# Designing a nanobody against a RelE/ParE family toxin

The target is a type II toxin-antitoxin system RelE/ParE family toxin from Dysgonomonas: MKVVYHRNVAEYLNELVDILYDKEYFGFKEFAYDYVDWIFEQIELSIHRKVKKQAPRHFEKYSQGLSYVVYKRNSNTSWYVFFLKQEDTYLIFYIGNNHNCAQYF

The starting nanobody, numbered sequentially along its chain: QVKLEESGGGLVQAGGSLRLSCAASERSSKLKKQAWFRQAPGAEREFVAVIRYKRGRTYYADSVKGRFTISRDNAKVTVYLQMNNLKREDTAVYFCAVFERITDGGVLAVKMYWGQGTQVTVSS

Folding the sequences together gives this model.
């Protein structure tokens, strides 16, 4: 199995570390890295066994025929991961949380 | 290619303990994390435990937390799963997995390698 992140997704996840760090207390960079690591782990450890759902039409701007999965972080935050599966490879085209994504479902 | 060799499975009574081992064929500078998964009959393969390479941080599925411990040797070529207070629902084939980071042309990719699995059977 192989997971490939679109350039924009990889860039977003790198930027997310800095965004989370700016919102966190002292020692925070390590916490921000741990949060982003959790996102990577959810995808890499479980995407192959998640029930796939067809992405809403709104997300076709990132690619045609996307599937999605949802990872609950806590009671208020869920992460939506949009991808194509090609053989044994998962191509990740977009990632957003429920505040970015839920209105289109 | 990293090759994984699992050992330590077997038959054990409920409440007993087993220690699984997973030896990698080589040390990898691209190593991101090492994990254990399991698959019970008629079920999907599920996550059990992971250890991150750089900081050695661990994470466990809720069903095994407090009973199972993932660890690795100083050479970081062998990963272990210590399983204590085993229950019938722990009966499964246990798979070792290794995750490598691959960067090709500025694209981030992660490749996972599986072991062949080792059977754990908890009786009574």
């Amino acid at each position: 199995m192989k997971v490939v992140y679109h350039r924009n997704v990889a860039e977003y996840l790198n930027e997310l570390v800095d965004i989370l760090y700016d919102k966190e207390y002292f020692g925070f960079k390590e916490f921000a890295y741990d949060y982003v690591d959790w996102i990577f782990e959810q995808i890499e450890l479980s995407i192959h066994r998640k029930v796939k759902k067809q992405a809403p039409r709104h997300f076709e701007k990132y690619s045609q025929g996307l599937s999605y999965v949802v990872y609950k972080r806590n009671s208020n935050t869920s992460w939506y991961v949009f991808f194509l599966k090609q053989e044994d490879t998962y191509l990740i085209f977009y990632i957003g949380n429920n505040h970015n994504c839920a209105q289109y479902f | 290619q990293v090759k994984l060799e699992e050992s330590g499975g077997g038959l054990v009574q409920a409440g007993g303990s087993l220690r699984l081992s997973c030896a990698a064929s080589e040390r990898s500078s691209k190593l991101k994390k090492q994990a254990w998964f399991r698959q019970a009959p008629g079920a999907e393969r599920e996550f059990v435990a992971v250890i991150r390479y750089k900081r050695g941080r661990t994470y466990y599925a809720d069903s095994v937390k407090g009973r199972f411990t993932i660890s690795r040797d100083n050479a970081k070529v062998t990963v272990y799963l210590q399983m204590n207070n085993l229950k019938r629902e722990d009966t499964a084939v246990y798979f070792c997995a290794v995750f490598e980071r691959i960067t090709d042309g500025g694209v981030l990719a992660v490749k996972m390698y599986w072991g062949q699995g080792t059977q754990v059977t908890v009786s009574s």

All structures and outcomes here are computed predictions about the binding interface, not measurements.

## The binder's loops and the target's acidic helix

The first variant is R57M+F99D+V107Y+L108M. The binder's Arg57, in CDR2, forms a salt bridge with target Asp34. In CDR3, Phe99 rests against target Glu44 and Leu45, Val107 grazes Val4 and Tyr5, and Leu108 lies against Tyr5 and Phe40 while hydrogen-bonding to the Tyr5 backbone.

Computationally, this variant binds far less favorably than the parent sequence, and no reliable pose emerges. Placing aspartate beside a glutamate and a leucine is a plausible cause, though no swap is tested alone.

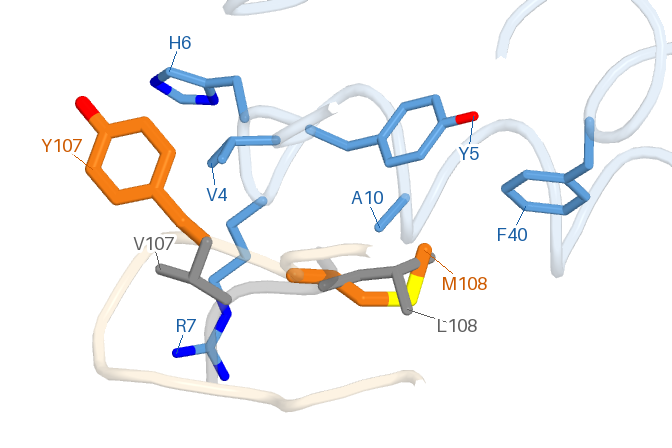
L108M and V107Y near target Val4, Tyr5 and Phe40, with old side chains gray, new ones orange and target residues blue. Only one of the repeated predictions is pictured each time, with dashes for its possible hydrogen bonds; the text goes by what most predictions agree on, which may be fewer bonds.

K33R changes a CDR1 lysine that leans on target Glu41 and Glu44 and pairs with the latter's charge. The swap is predicted to boost affinity and is carried forward.

Arg33 forms salt bridges with target Asp37, Glu41 and Glu44, probably because its broad guanidinium group can span neighboring carboxylates. The binder's Arg52 also gains a bridge to target Asp34, and its Leu108 reaches target Ala10.

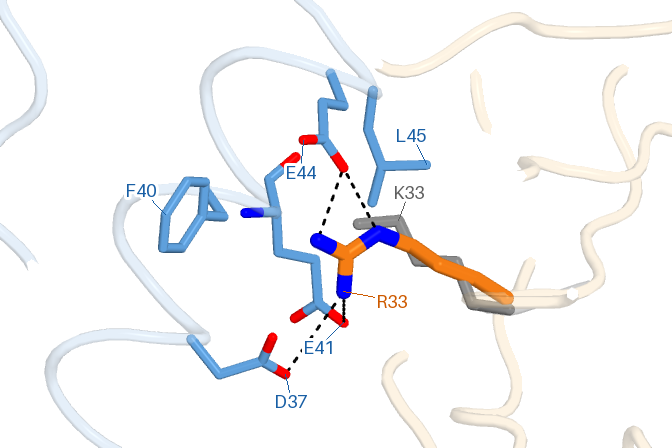
K33R beside target Asp37, Glu41 and Glu44.

Next comes V50R+R52G+F99M+L108I. In CDR2, Val50 touches target Leu45, and Arg52 pairs with Asp34, Asp37 and Glu41. Binder Phe99 covers target Glu44 and Leu45, while Leu108 meets Tyr5, Ala10 and Phe40.

The predicted binding outlook is strongly negative, and the complex cannot be modelled with confidence. Deleting the Arg52 side chain and pushing a charge against target Leu45 could each be costly.

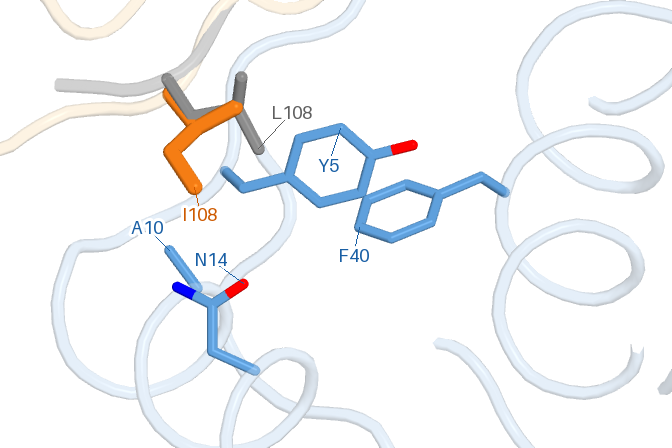
L108I among target Tyr5, Ala10, Asn14 and Phe40.

K32N+F99S+V110A alters binder residues that converge on target Glu44. Lys32 forms a salt bridge with it, while Phe99 and Val110 press against it. Val110 also bonds to the backbone of target Val3.

In the model, this variant binds much less favorably than the parent sequence and finds no dependable pose. The smaller side chains probably leave the surface around target Glu44 and Leu45 poorly covered.

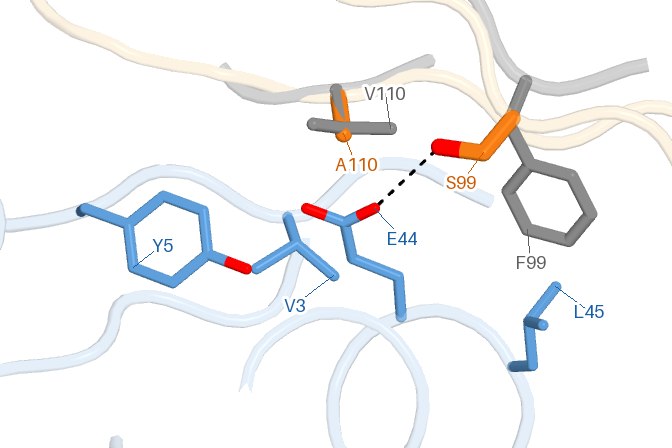
V110A and F99S near target Val3, Tyr5, Glu44 and Leu45.

## CDR3 and the target's first strand

V107A+L108I+K111Y+M112I lies entirely in CDR3. Val107 skims target Val4 and Tyr5, and Lys111 skims Met1 and Lys2. Leu108 and Met112 make backbone hydrogen bonds and side-chain contacts with target Tyr5 and Met1, respectively.

These swaps are expected to raise affinity, and all are kept. Ile108 and Ile112 preserve their predecessors' contacts, Ala107 stays peripheral, and Tyr111 settles against target Lys2. Binder Arg45 gains a hydrogen bond to the target's His48 backbone, while binder Ala109 slips off Val4. Isoleucine's preference for strands may help, as may removing a positive charge beside target Lys2.

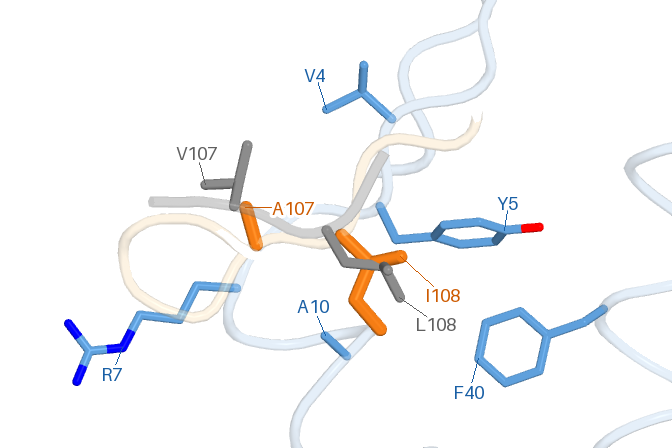
L108I and V107A near target Val4, Tyr5, Arg7, Ala10 and Phe40.

R57K replaces the CDR2 arginine paired with target Asp34. Its predicted binding outlook is neutral, and the parent sequence stays. Lysine makes the same salt bridge, so either positive side chain seems adequate.

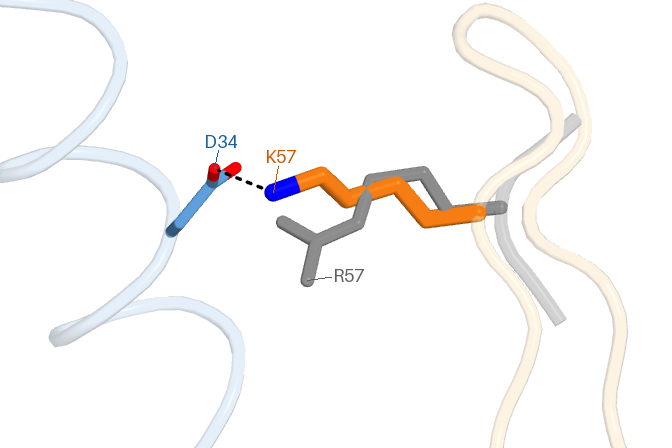
R57K beside target Asp34.

In R101Y+G105N+I108F, the binder's Arg101 and Gly105 start with only faint contacts, to target Asn14 and Arg7 respectively. Ile108 nestles among target Tyr5, Ala10 and Phe40.

Computationally, the variant binds far less favorably than the parent sequence. Tyr101 has no lasting contact, Asn105 still brushes target Arg7, and Phe108 keeps the isoleucine's partners. The contacts leave so large a drop unexplained, although phenylalanine may crowd its site.

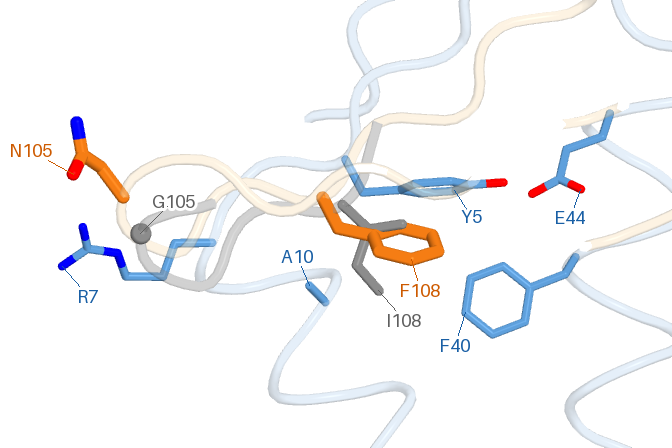
I108F and G105N near target Tyr5, Arg7, Ala10 and Phe40.

Q34M+A109V changes a CDR1 glutamine with no stable target contact and a CDR3 alanine that only grazes target Val3 and Val4. The pair is predicted to improve affinity and joins the parent sequence.

Met34 remains out of contact, whereas Val109 lies against target Lys2 and Val4. Better filling along the strand is the likeliest explanation, though an indirect effect of Met34 is possible. The gain comes despite losing the links from binder Lys32 to target Glu44 and from binder Arg45 to His48.

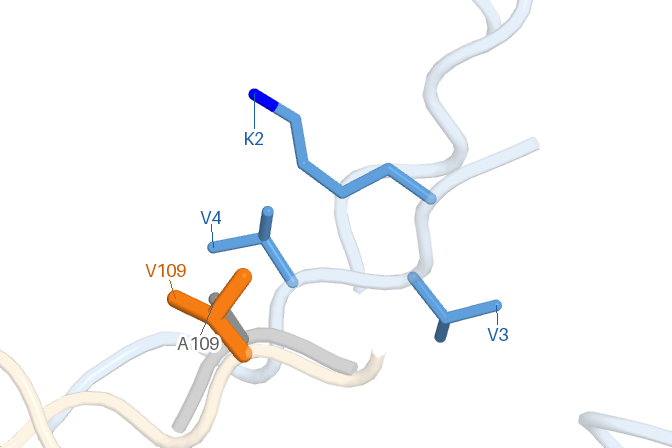
A109V against target Lys2, Val3 and Val4.

Y59F+G106L+V109I revisits that valine and its contacts with target Lys2 and Val4. It also replaces binder Tyr59, which lightly touches target Glu41 and Gln42, and Gly106, which skirts Arg7 and Ala10.

The modelled binding outlook is negative. Ile109 keeps the same partners, Phe59 loses contact, and Leu106 merely brushes target Arg7. Binder Arg55 picks up target Glu30. The added bulk in CDR3 finds no new partner, and losing glycine may strain the loop.

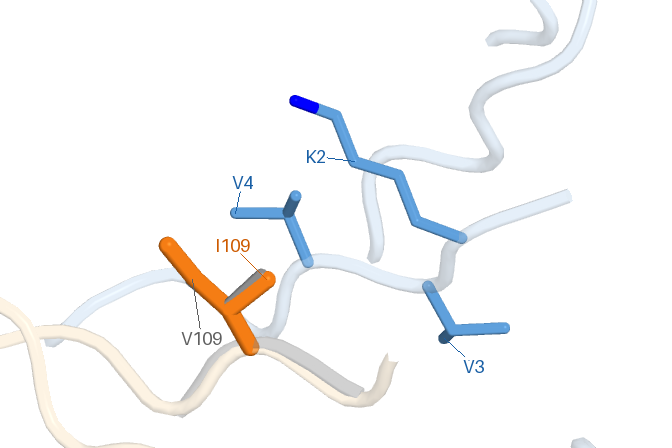
V109I against target Lys2, Val3 and Val4.

## The charged edges of the interface

R33K undoes the earlier swap at the binder position now paired with target Asp37, Glu41 and Glu44. Computationally, this variant binds comparably to the parent sequence, which retains arginine.

Lys33 bridges only to target Glu44, while binder Arg45 regains its bond to the His48 backbone. Arginine's earlier advantage therefore seems to depend on the surrounding sequence.

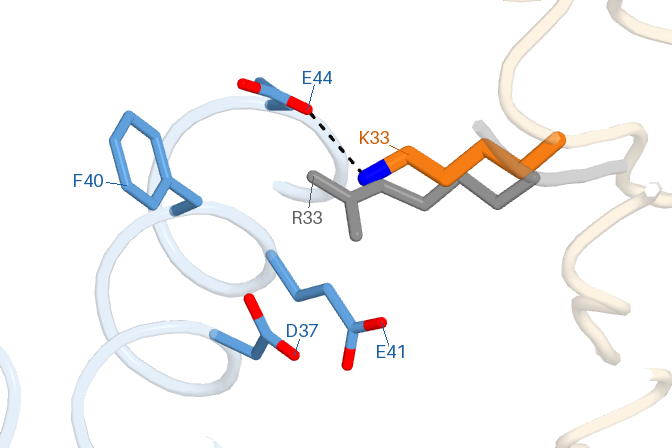
R33K beside target Asp37, Glu41 and Glu44.

R55P+A107P+I108L replaces the binder's Arg55, paired here with target Asp34, and Ala107, which skims target Tyr5, His6 and Arg7. It also changes Ile108, seated against target Tyr5, Ala10 and Phe40.

The combination is predicted to compromise affinity severely. Pro55 loses contact, Pro107 stays marginal, Leu108 misses target Ala10, and binder Val109 leaves Lys2. Leucine served at position 108 in earlier parent sequences, so backbone distortion by the prolines is the stronger suspect.

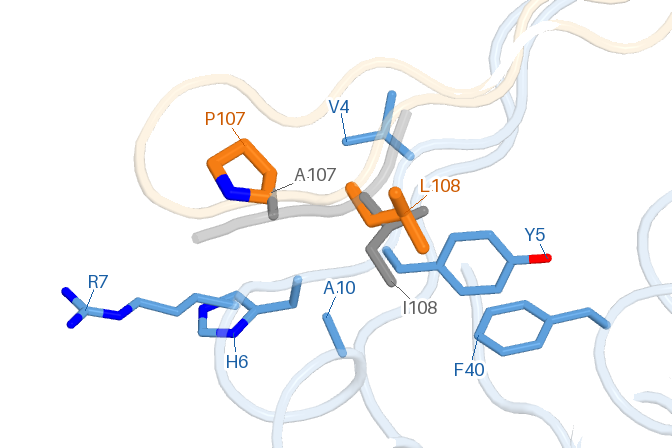
I108L and A107P near target Val4, Tyr5, Arg7, Ala10 and Phe40.

L31Y+Y53L+G105E involves little direct contact. The binder's Leu31 and Tyr53 have no consistent target partner, and Gly105 only grazes target Arg7. The predicted binding outlook is positive, and these swaps are carried forward.

Tyr31 and Leu53 stay out of contact, and Glu105 remains marginal. In the framework, however, Arg45 bonds to the target's His48 backbone and Glu46 pairs with target Arg49. A small shift in pose or a distant attraction between Glu105 and target Arg7 might contribute.

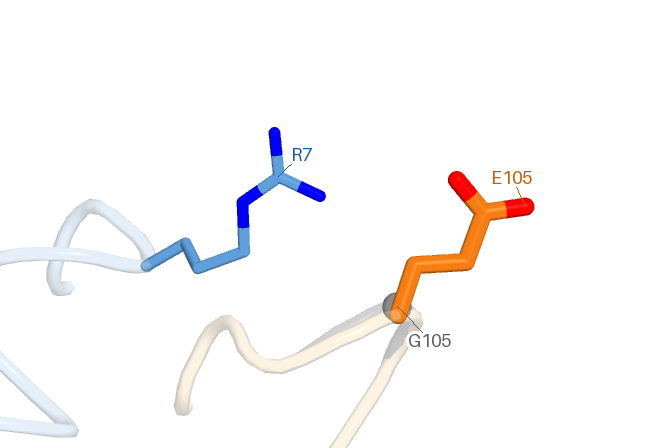
G105E near target Arg7.

K32N+R57K+G106E changes binder Lys32, now without a stable partner, Arg57, paired with target Asp34, and Gly106, at the fringe of target Arg7 and Ala10.

In the model, the variant binds less favorably than the parent sequence. Asn32 makes no lasting contact, Lys57 keeps the salt bridge, and Glu106 adds a backbone hydrogen bond with target Arg7. The contacts do not explain the decline. R57K alone was neutral, and this variant shares the loss of Gly106 with an earlier unfavorable one, hinting that flexibility matters there.

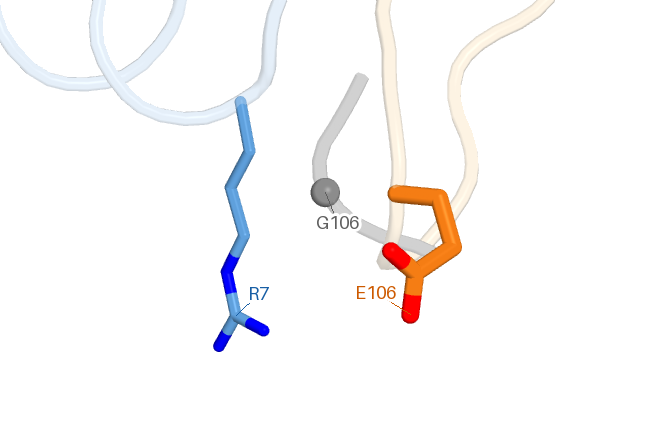
G106E near target Arg7.

R55D reverses the charge of a CDR2 residue that now rests against target Glu30. The swap is predicted to boost affinity and is retained.

Asp55 has no persistent target contact, and binder Arg52 loses both its packing against target Asp37 and its bridge to Glu41. The improvement belongs to this one swap, but the contacts offer no reason for it.

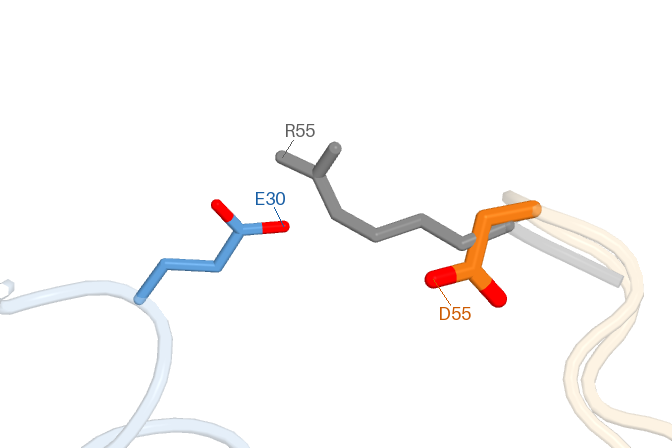
R55D near target Glu30.

## Around target Glu44 and Leu45

V50F+Y111F alters the binder valine touching target Leu45 and the tyrosine lying along target Lys2. The computed binding outlook is strongly negative.

Phe50 reaches target Glu41 as well as Leu45, and Phe111 stays on Lys2. Binder Arg57 gains packing against target Asp34 and Tyr59 a hydrogen bond to Glu41, but Arg33 no longer leans on Glu41. The ring at position 50 may crowd that region, although the missing Tyr111 hydroxyl could also matter.

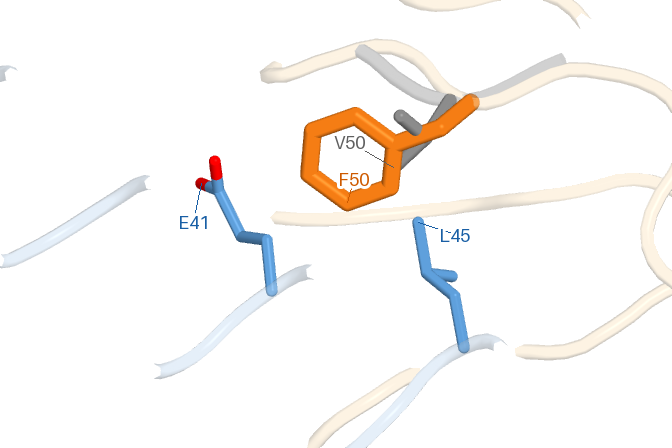
V50F beside target Glu41 and Leu45.

R33H+R52K+F99L+Y111F replaces binder Arg33, paired with target Asp37, Glu41 and Glu44, and Arg52, paired with Asp34 and Asp37. It also changes Phe99, over target Glu44 and Leu45, and Tyr111, on Lys2.

Computationally, this variant binds far less favorably than the parent sequence. His33 only brushes target Glu41, and Leu99 scarcely reaches Glu44 and Leu45. Lys52 pairs with target Asp37 and Glu41, and Phe111 keeps its contact. Weakening both charge pairing and nonpolar packing probably accounts for the drop.

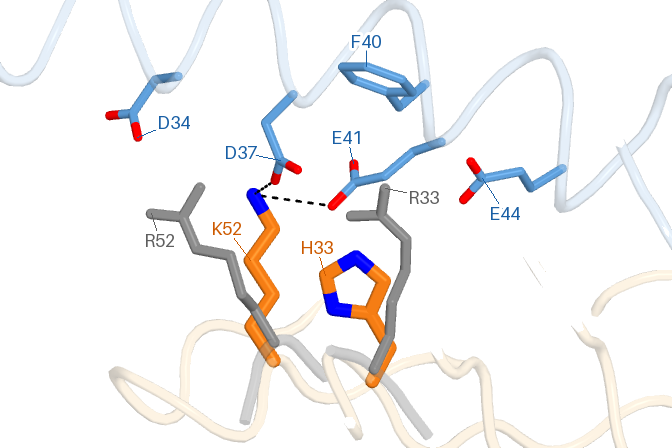
R33H and R52K near target Asp34, Asp37, Glu41 and Glu44.

R57K+A107D+I112W changes binder Arg57, currently without a stable partner, and Ala107, which skims target Tyr5, His6 and Arg7. It also replaces Ile112, which holds target Met1 through packing and a backbone hydrogen bond.

The swaps are predicted to reduce affinity sharply. Lys57 pairs with target Asp34, and binder Arg101 with Asp37. Asp107 meets target Val4 and His6 and binds Arg7 through both charge and a hydrogen bond. Trp112 touches target Met1 and Glu44 but loses the backbone bond. Disturbing the end of the strand pairing may outweigh all the new contacts.

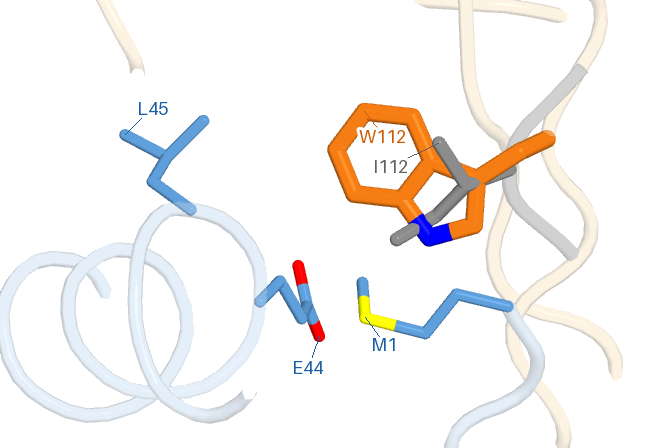
I112W near target Met1, Glu44 and Leu45.

## What the target favors

The best design is the parent sequence established by R55D, predicted with a confident interface to bind far better than the starting nanobody: QVKLEESGGGLVQAGGSLRLSCAASERSSKYKRMAWFRQAPGAEREFVAVIRLKDGRTYYADSVKGRFTISRDNAKVTVYLQMNNLKREDTAVYFCAVFERITDEGAIVVYIYWGQGTQVTVSS

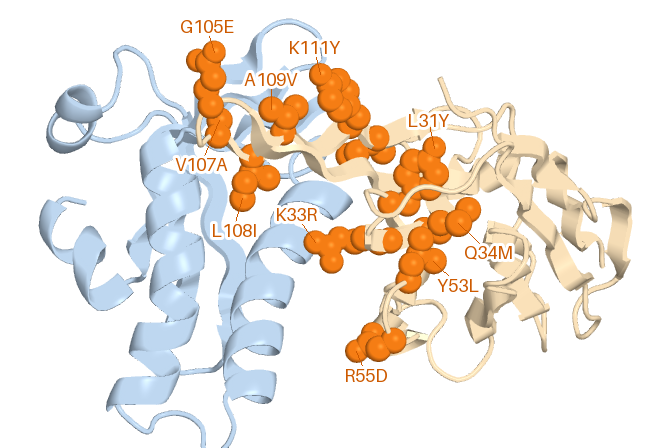
The final complex, with the target pale blue, the binder pale orange and side chains that differ from the start as orange spheres.

The predictions favor a CDR3 that runs alongside the target's first strand, with binder Ile108, Val110 and Ile112 hydrogen-bonded to the backbones of target Tyr5, Val3 and Met1. Moderately sized, branched side chains suit those positions and position 109, with tyrosine at 111 against target Lys2.

On the helix, the models favor nonpolar cover for target Leu45 from binder Phe37, Phe47, Val50 and Phe99. Target Asp34, Asp37, Glu41 and Glu44 call for positive partners, supplied by binder Arg33, Arg52 and Arg101, although lysine can serve at 33. Binder Arg45 adds a bond to the target's His48 backbone. Positive charge is not favored everywhere, since aspartate outperforms arginine at binder position 55.

The predictions argue against replacing binder Phe99 or Gly106, enlarging Val50, putting aromatic rings at 108 or 112, and introducing proline at 55 or 107. Each caution rests on variants with several swaps, so the individual blame remains uncertain.